Mutations at the interface of a minibinder for an IPExxxVDY family protein

The most distinctive residue of this site was an aspartate on a strand of the target, with more acidic residues in the loops nearby. The target was an IPExxxVDY family protein from Spirosomataceae, and the chain shown may be one domain of it. The binder was a minibinder of 63 residues. Structures and binding effects alike are computational inferences here, not observations.

Target sequence: MILDYLPEINNFGEKLIRLYDFDSKQAMAFAKVLKKVVIEDLQVLDLSTLDFIEKKNCNLILRLSYEDEGIRTNNEETFYCDLTLDSFVKMLELIRPFCTKETRSHQHLYDIDTPIDFLFSPLGTWDMEF
Starting design: GNMKDKIIRIEVIAKTKRQARKLVREVLKEEYGLEEPDWQYMKVIQIPHSDGTSTFIFFVEKN

The two are predicted to dock like this:
């Protein structure tokens, strides 16, 4: 599973944080950690602590918030995903289909109107068309 | 996939891919009765126009 940041994916200023190049076992591993750390234990999840995640050019930190702020950064190196508990539960539901079978489909892990999208894109997805 | 994989083609006009995704979610909910996570994105084709809009053609797969 690879974590990267794409600062400009088109001419419209759209930005992308993605988790990509994973199989169903890695999707399950991420789902279990998200469920345990953020949803059950109400703790911060720093993705750099996960041995199955290779960081290309950034880090991502998942945090509980009172409001859905989405992914934000001050330096384009460390990113904070600030979401409500309900939004992290919905994120886990969006991940679950990737845990049961291999697919070439992808998903956006939230629908918040922010400049930075969060993409979940397995191995063999058509990554030129995001 | 084949038609039993229930691939749905949706065409929308928008300025950005994000705006197009919002319209696609609305179409899937209203016309097909589908909400996330019951479907996933497969492919999108963007056809730009001279007025700054684009036609976006989305292919989605039912779970």
């Amino acid at each position: 599973m690879i974590l990267d940041y794409l600062p400009e994916i088109n001419n419209f200023g759209e930005k992308l944080i993605r988790l990509y190049d994973f199989d169903s076992k890695q999707a399950m591993a991420f789902a279990k950690v998200l469920k345990k750390v953020v949803i059950e234990d109400l703790q911060v999840l720093d993705l750099s602590t996960l041995d199955f995640i290779e960081k290309k050019n950034c880090n991502l930190i998942l945090r509980l918030s009172y409001e859905d702020e989405g992914i934000r950064t001050n330096n384009e190196e460390t990113f904070y995903c600030d979401l409500t508990l309900d939004s992290f539960v919905k994120m886990l539901e969006l991940i679950r289909p990737f845990c049961t079978k291999e697919t070439r489909s992808h998903q956006h892990l939230y629908d918040i109107d922010t400049p930075i999208d969060f993409l979940f894109s397995p191995l063999g997805t058509w990554d030129m068309e995001f | 996939g084949n038609m039993k994989d229930k691939i749905i083609r949706i065409e929308v006009i928008a300025k950005t891919k994000r705006q197009a995704r919002k319209l696609v979610r609305e179409v899937l909910k209203e016309e097909y009765g589908l909400e996330e996570p019951d479907w996933q994105y497969m492919k999108v084709i963007q056809i730009p126009h001279s007025d700054g809009t684009s036609t976006f053609i989305f292919f989605v797969e039912k779970n």

The aspartate was Asp117. In the starting design, Arg18 and Arg21 on the binder's first helix formed salt bridges with it, and Arg25 lay against target Asp111. The binder's second strand ran beside target residues 105 to 108, where Tyr41 paired backbone to backbone with His106. Each mutant below was compared with the incumbent, the best design so far, and its mutations were kept only if it was the better predicted binder.

The first mutant combined Gln40Met and Tyr41Trp, neighbours on the second strand. Gln40 had rested on target Phe98 and Ser105, and Tyr41 had covered His106, Gln107 and His108 besides its backbone pairing. The mutant was a poorer predicted binder, and the incumbent stood. No reliable model of the complex emerged, so the new contacts are unknown. Loss of the neutral, polar side chain at position 40 may have contributed.

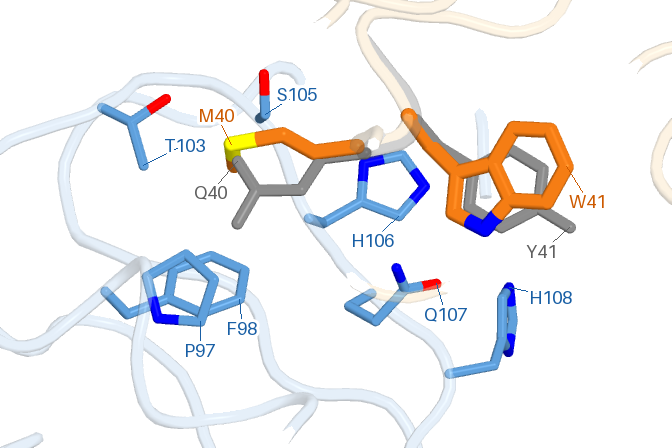
Gln40Met and Tyr41Trp laid onto the earlier design's pose, with the old side chains in gray, the new ones in orange and target residues including Phe98, Ser105 and His106 in blue. Throughout, dashed lines are the polar contacts of just the one model drawn; the discussion ignores those that don't recur across predictions.

Next came Trp39Asn with Gln40Ile. Trp39 had made a backbone hydrogen bond to target Gln107, while Gln40 touched Phe98 and Ser105. The pair was predicted to be severely damaging and was dropped. Its binding mode could not be modelled with confidence. Asparagine is much smaller than tryptophan and not aromatic, which may have mattered.

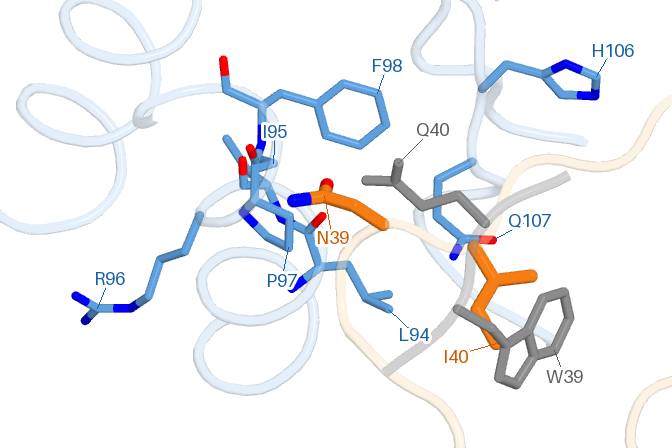
Trp39Asn and Gln40Ile laid onto the earlier design's pose, near target Leu94, Phe98 and Gln107.

Gln40Leu was then paired with Val44Ile, further along the same strand. Gln40 had its usual contacts with Phe98 and Ser105, and Val44 only grazed target Glu129. This mutant, too, was a poorer predicted binder, and the incumbent was retained. With no dependable pose, the contacts cannot say which mutation was responsible, though leucine again removed the polar group at position 40.

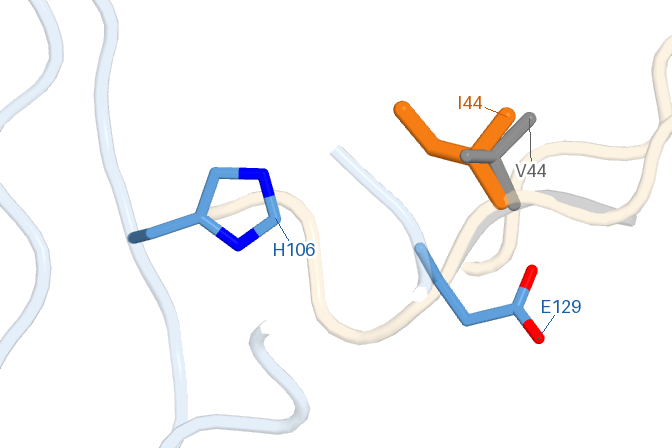
Val44Ile laid onto the earlier design's pose, near target His106 and Glu129.

The following mutant carried Met42Ser, on the second strand, and Asn63Leu, at the binder's C-terminus. Met42 had made only slight contact with target Ser105, His106 and Trp126, and Asn63 had sat against Pro97. Together they were predicted to be advantageous, and both were carried forward. Ser42 still made only slight contacts, while Leu63 stayed on Pro97, where its greater hydrophobicity may have helped.

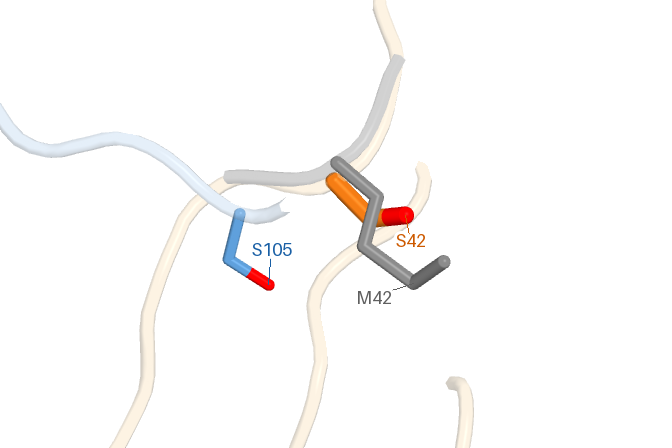
Met42Ser, near target Ser105.

Arg18His and Tyr41Phe were tried on this new incumbent. Arg18 had bridged to Asp117, hydrogen-bonded to the backbone of Thr114 and Pro115, and touched Asp113. Tyr41 had held His106 through backbone hydrogen bonds and covered Gln107 and His108. The result was a far poorer predicted binder, and neither mutation was kept. The model gave no trustworthy pose. Histidine is mostly neutral near physiological pH, so a weaker attraction to the acidic residues is a plausible cause.

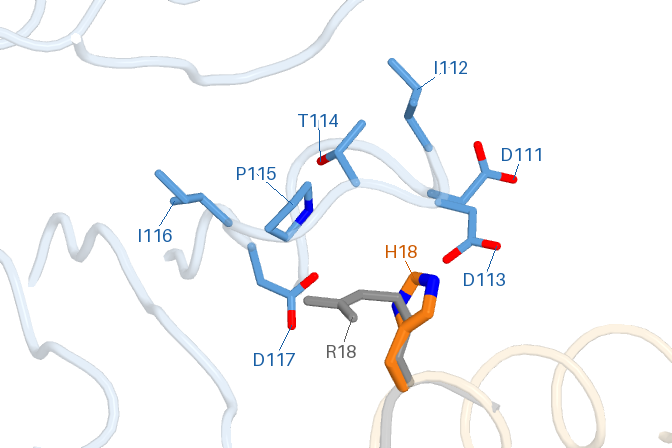
Arg18His laid onto the earlier design's pose, near target Asp113, Thr114 and Asp117.

Lys17Phe and Tyr41Ala followed. Lys17, on the first helix, had hydrogen-bonded through its side chain to the backbone of target Phe130 and lain against that residue; Tyr41 had the contacts just described. The mutant was predicted to be severely damaging, and the incumbent remained. Its contacts could not be assigned reliably. Alanine removed the whole aromatic ring at position 41, a likely loss of contact surface.

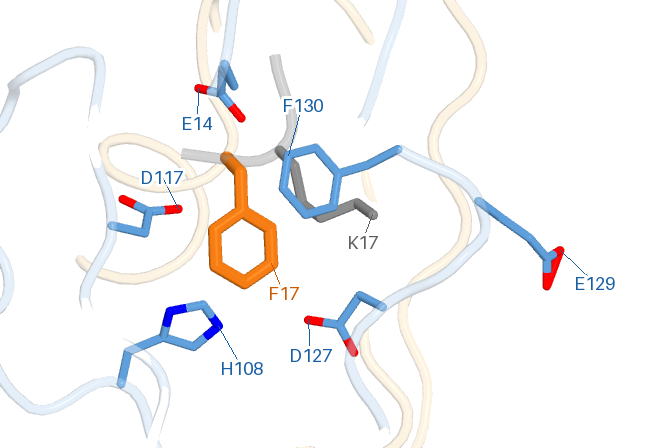
Lys17Phe, near target Glu14, Asp117 and Phe130.

Lys4Leu and Leu63Tyr came next. Lys4, in a loop, had no steady contact with the target, whereas Leu63 rested on Pro97. Predicted binding fell sharply, and Leu63 was kept. No pose was certain enough to interpret, and the earlier contacts do not explain so large a drop.

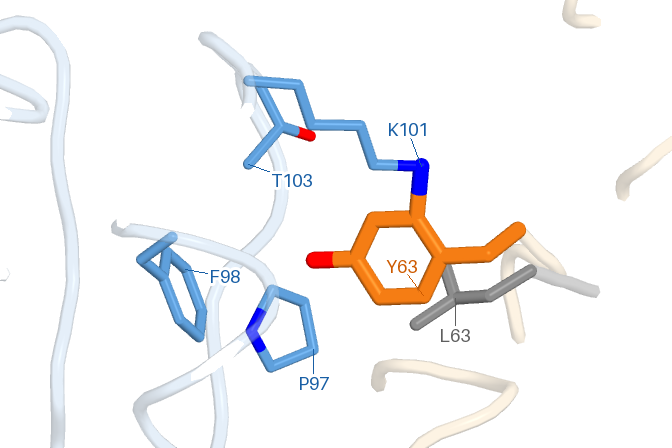
Leu63Tyr, near target Pro97, Phe98 and Lys101.

Gln40Phe and Tyr41Pro returned to the second strand, where Gln40 touched Phe98 and Ser105 and Tyr41 paired with His106. This was a much poorer predicted binder and was rejected. The complex was not modelled confidently. Proline lacks the backbone NH that strand pairing commonly uses, so the pairing with His106 was probably disturbed.

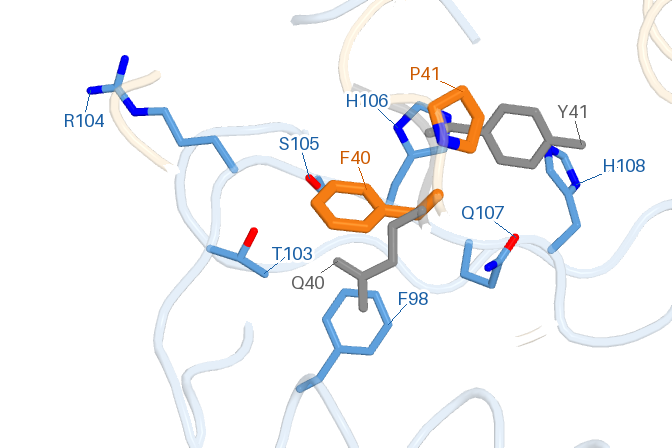
Gln40Phe and Tyr41Pro laid onto the earlier design's pose, near target Phe98, Ser105 and His106.

In the next mutant, Tyr41Trp was joined by Ser42Tyr. Tyr41 had its backbone hydrogen bonds to His106 and its cover over residues 106 to 108, while Ser42 made only slight contacts around Arg104 to His106 and Met128. The pair was predicted to be advantageous and became the incumbent. Trp41 preserved the backbone pairing and added a hydrogen bond to Gln107; Tyr42 lay on Arg104 and Trp126 and hydrogen-bonded to Trp126. The larger aromatic surface may explain the gain, though the two contributions were not separated.

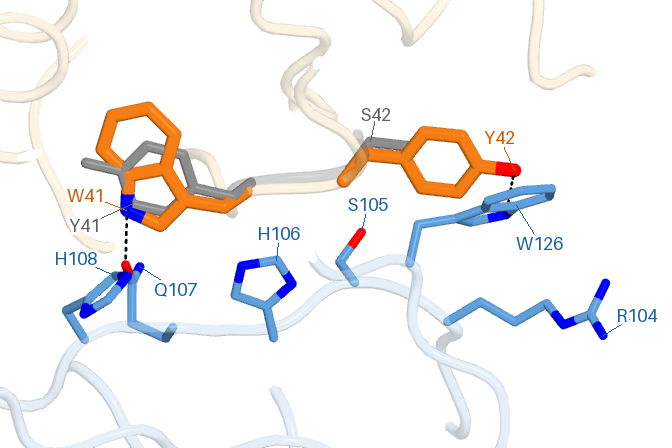
Tyr41Trp and Ser42Tyr, near target Arg104, His106, Gln107 and Trp126.

Gln46His and Glu61Met were then introduced. Gln46, on the second strand, had touched target Phe12, and Glu61, on the third, had hydrogen-bonded to Thr103 and Ser105. The combination was predicted to be severely damaging, and the incumbent was unchanged. No firm pose was available. Methionine cannot replace the hydrogen bonds of a carboxylate, which may be part of the reason.

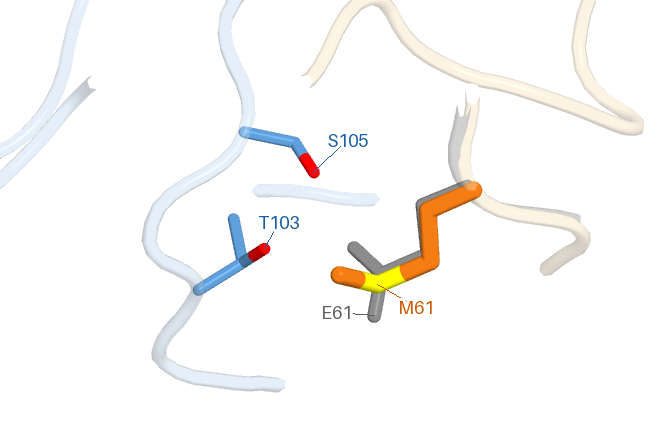
Glu61Met laid onto the earlier design's pose, near target Thr103 and Ser105.

Arg18Tyr was coupled with Glu36Val. Arg18 had bridged to Asp117 and touched Glu14 and Asp113; Glu36, in a loop, had rested on Leu94 with its negative charge close to Asp111. This mutant was a poorer predicted binder, and both mutations were discarded. Tyr18 lay against Asp111, Ile112 and Asp113 but lost the salt bridge, and Val36 still touched Leu94. Loss of the positive charge at position 18 is the likelier explanation.

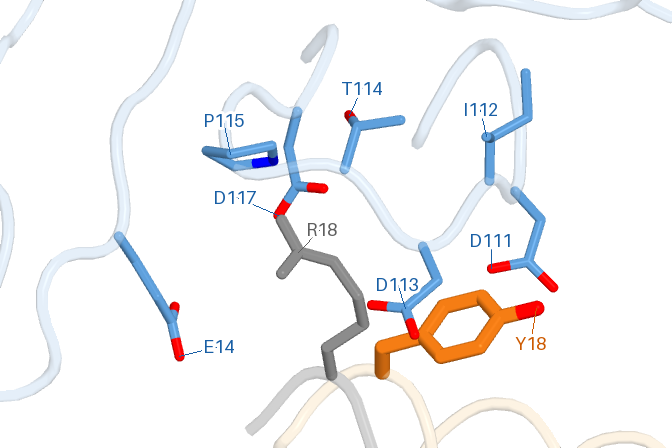
Arg18Tyr, near target Glu14, Asp113 and Asp117.

Glu36Tyr and Glu61Thr followed. Glu36 had the same contact with Leu94 and the same unfavourable proximity to Asp111, and Glu61 held Thr103 and Ser105 by hydrogen bonds. Predicted binding was far poorer, and the incumbent stood. The new contacts could not be determined. Threonine is shorter than glutamate and uncharged, so the bonds at position 61 may have been lost.

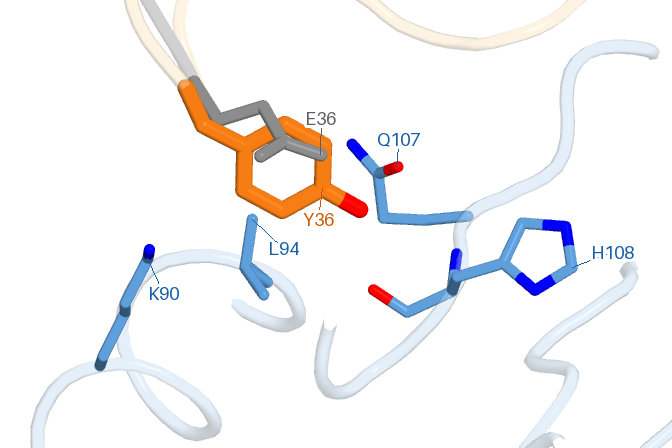
Glu36Tyr laid onto the earlier design's pose, near target Lys90, Leu94 and His108.

Gln40Phe reappeared, this time with Lys43Arg. Gln40 touched Phe98 and Ser105, and Lys43, on the same strand, had no steady contact. The mutant was a poorer predicted binder and was set aside. Yet Phe40 reached Pro97, Phe98, Thr103 and Ser105, and Arg43 formed a salt bridge with Glu129. These added contacts do not account for the decline.

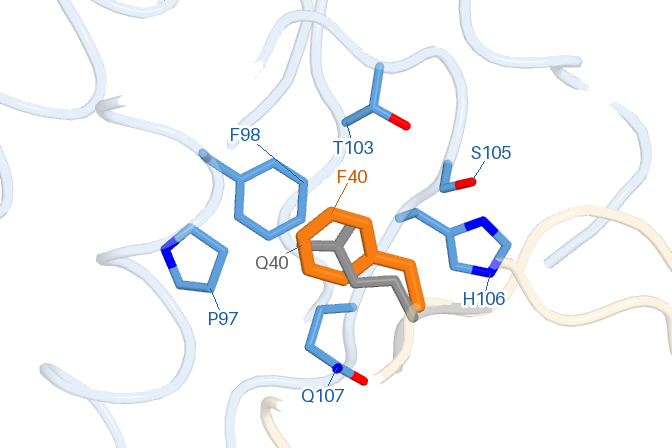
Gln40Phe, near target Pro97, Phe98, Thr103 and Ser105.

Gln40Arg was combined with Tyr42Ala. Gln40 had its familiar contacts, and Tyr42 lay on Arg104 and Trp126 with a hydrogen bond to the latter. The pair was predicted to be severely damaging, and the incumbent survived. Arg40 gained a hydrogen bond to Thr103, but Ala42 made only slight contacts. Loss of the aromatic ring at position 42 may have outweighed that gain.

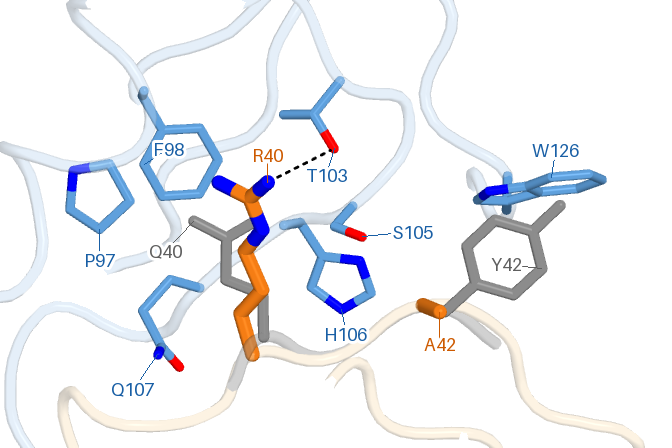
Gln40Arg and Tyr42Ala, near target Phe98, Thr103, Ser105 and Trp126.

Glu36Met and Pro37Lys altered adjacent loop residues. Glu36 had rested on Leu94 near the like charge of Asp111, and Pro37 had covered Glu93 and Leu94. The mutant was a better predicted binder, and both mutations were carried forward. Met36 touched Leu94 and Asp111 and made a backbone hydrogen bond to Gln107, while Lys37 only skimmed Glu93 and Leu94. Relief of the charge repulsion at position 36 may have helped; the earlier neutral replacements there came with losses at positions 18 or 61.

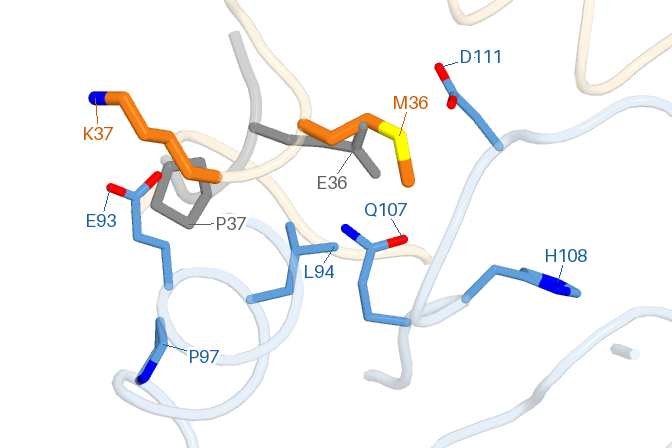
Glu36Met and Pro37Lys, near target Glu93, Leu94, Gln107 and Asp111.

Arg18Lys was then tested with Trp41Tyr. Arg18 had bridged to Asp113 and Asp117 and hydrogen-bonded to the backbone of Ile112 and Thr114; Trp41 had paired with His106 and hydrogen-bonded to Gln107. The change was predicted to be advantageous, and this mutant became the incumbent. Lys18 kept the salt bridge with Asp117 and the bond to Thr114, and Tyr41 kept the backbone pairing while again covering His108. Retained positive charge fits the tolerance of lysine, but the contacts do not explain the improvement.

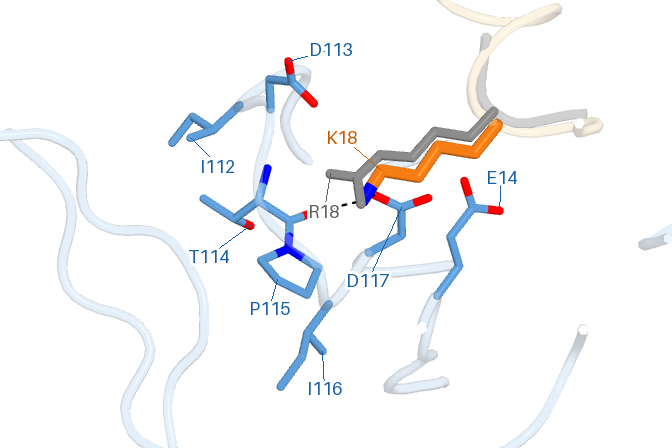
Arg18Lys, near target Glu14, Asp113, Thr114 and Asp117.

That mutant was the overall best, a far better predicted binder than the starting design. It differed from it by Arg18Lys, Glu36Met, Pro37Lys, Met42Tyr and Asn63Leu, with the original Tyr41 restored.

Final design: GNMKDKIIRIEVIAKTKKQARKLVREVLKEEYGLEMKDWQYYKVIQIPHSDGTSTFIFFVEKL

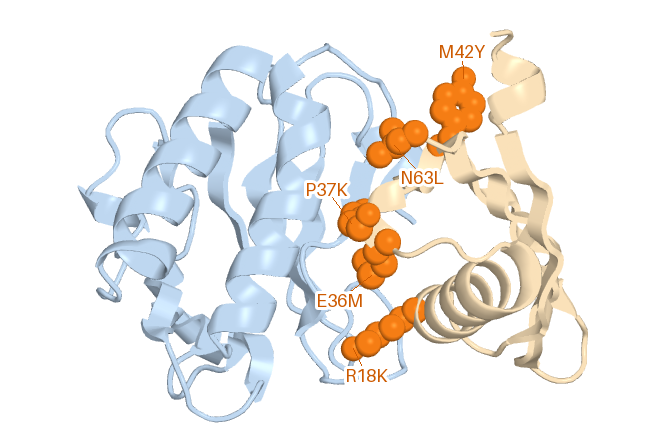
The whole final complex, with the target in pale blue, the binder in pale orange and the side chains that differ from the start as orange spheres.

For this target, the predictions favoured a positively charged first helix facing the acidic residues around Asp117. Position 18 accepted arginine or lysine, whereas the mutants with histidine or tyrosine there fared worse. Lys17, bound to the backbone near the target's C-terminus, was best left alone on the evidence of one paired mutant. On the second strand, position 41 suited tyrosine or tryptophan, with the backbone pairing to His106 intact; phenylalanine, alanine and proline appeared only in failing pairs. Gln40 was best retained, since methionine, isoleucine, leucine, phenylalanine and arginine all accompanied poorer predictions, although never alone. An aromatic residue at position 42 was favoured beside Trp126, and glutamate at position 61 beside Ser105. In the loops, methionine at position 36 avoided placing a negative charge near Asp111, lysine at 37 lay close to Glu93, and leucine at 63 suited Pro97 better than asparagine or tyrosine did. Because every mutant carried two mutations, these preferences remain inferences about positions, not isolated effects. The predictions advised most strongly against giving up positive charge opposite Asp117 or disturbing the strand beside His106.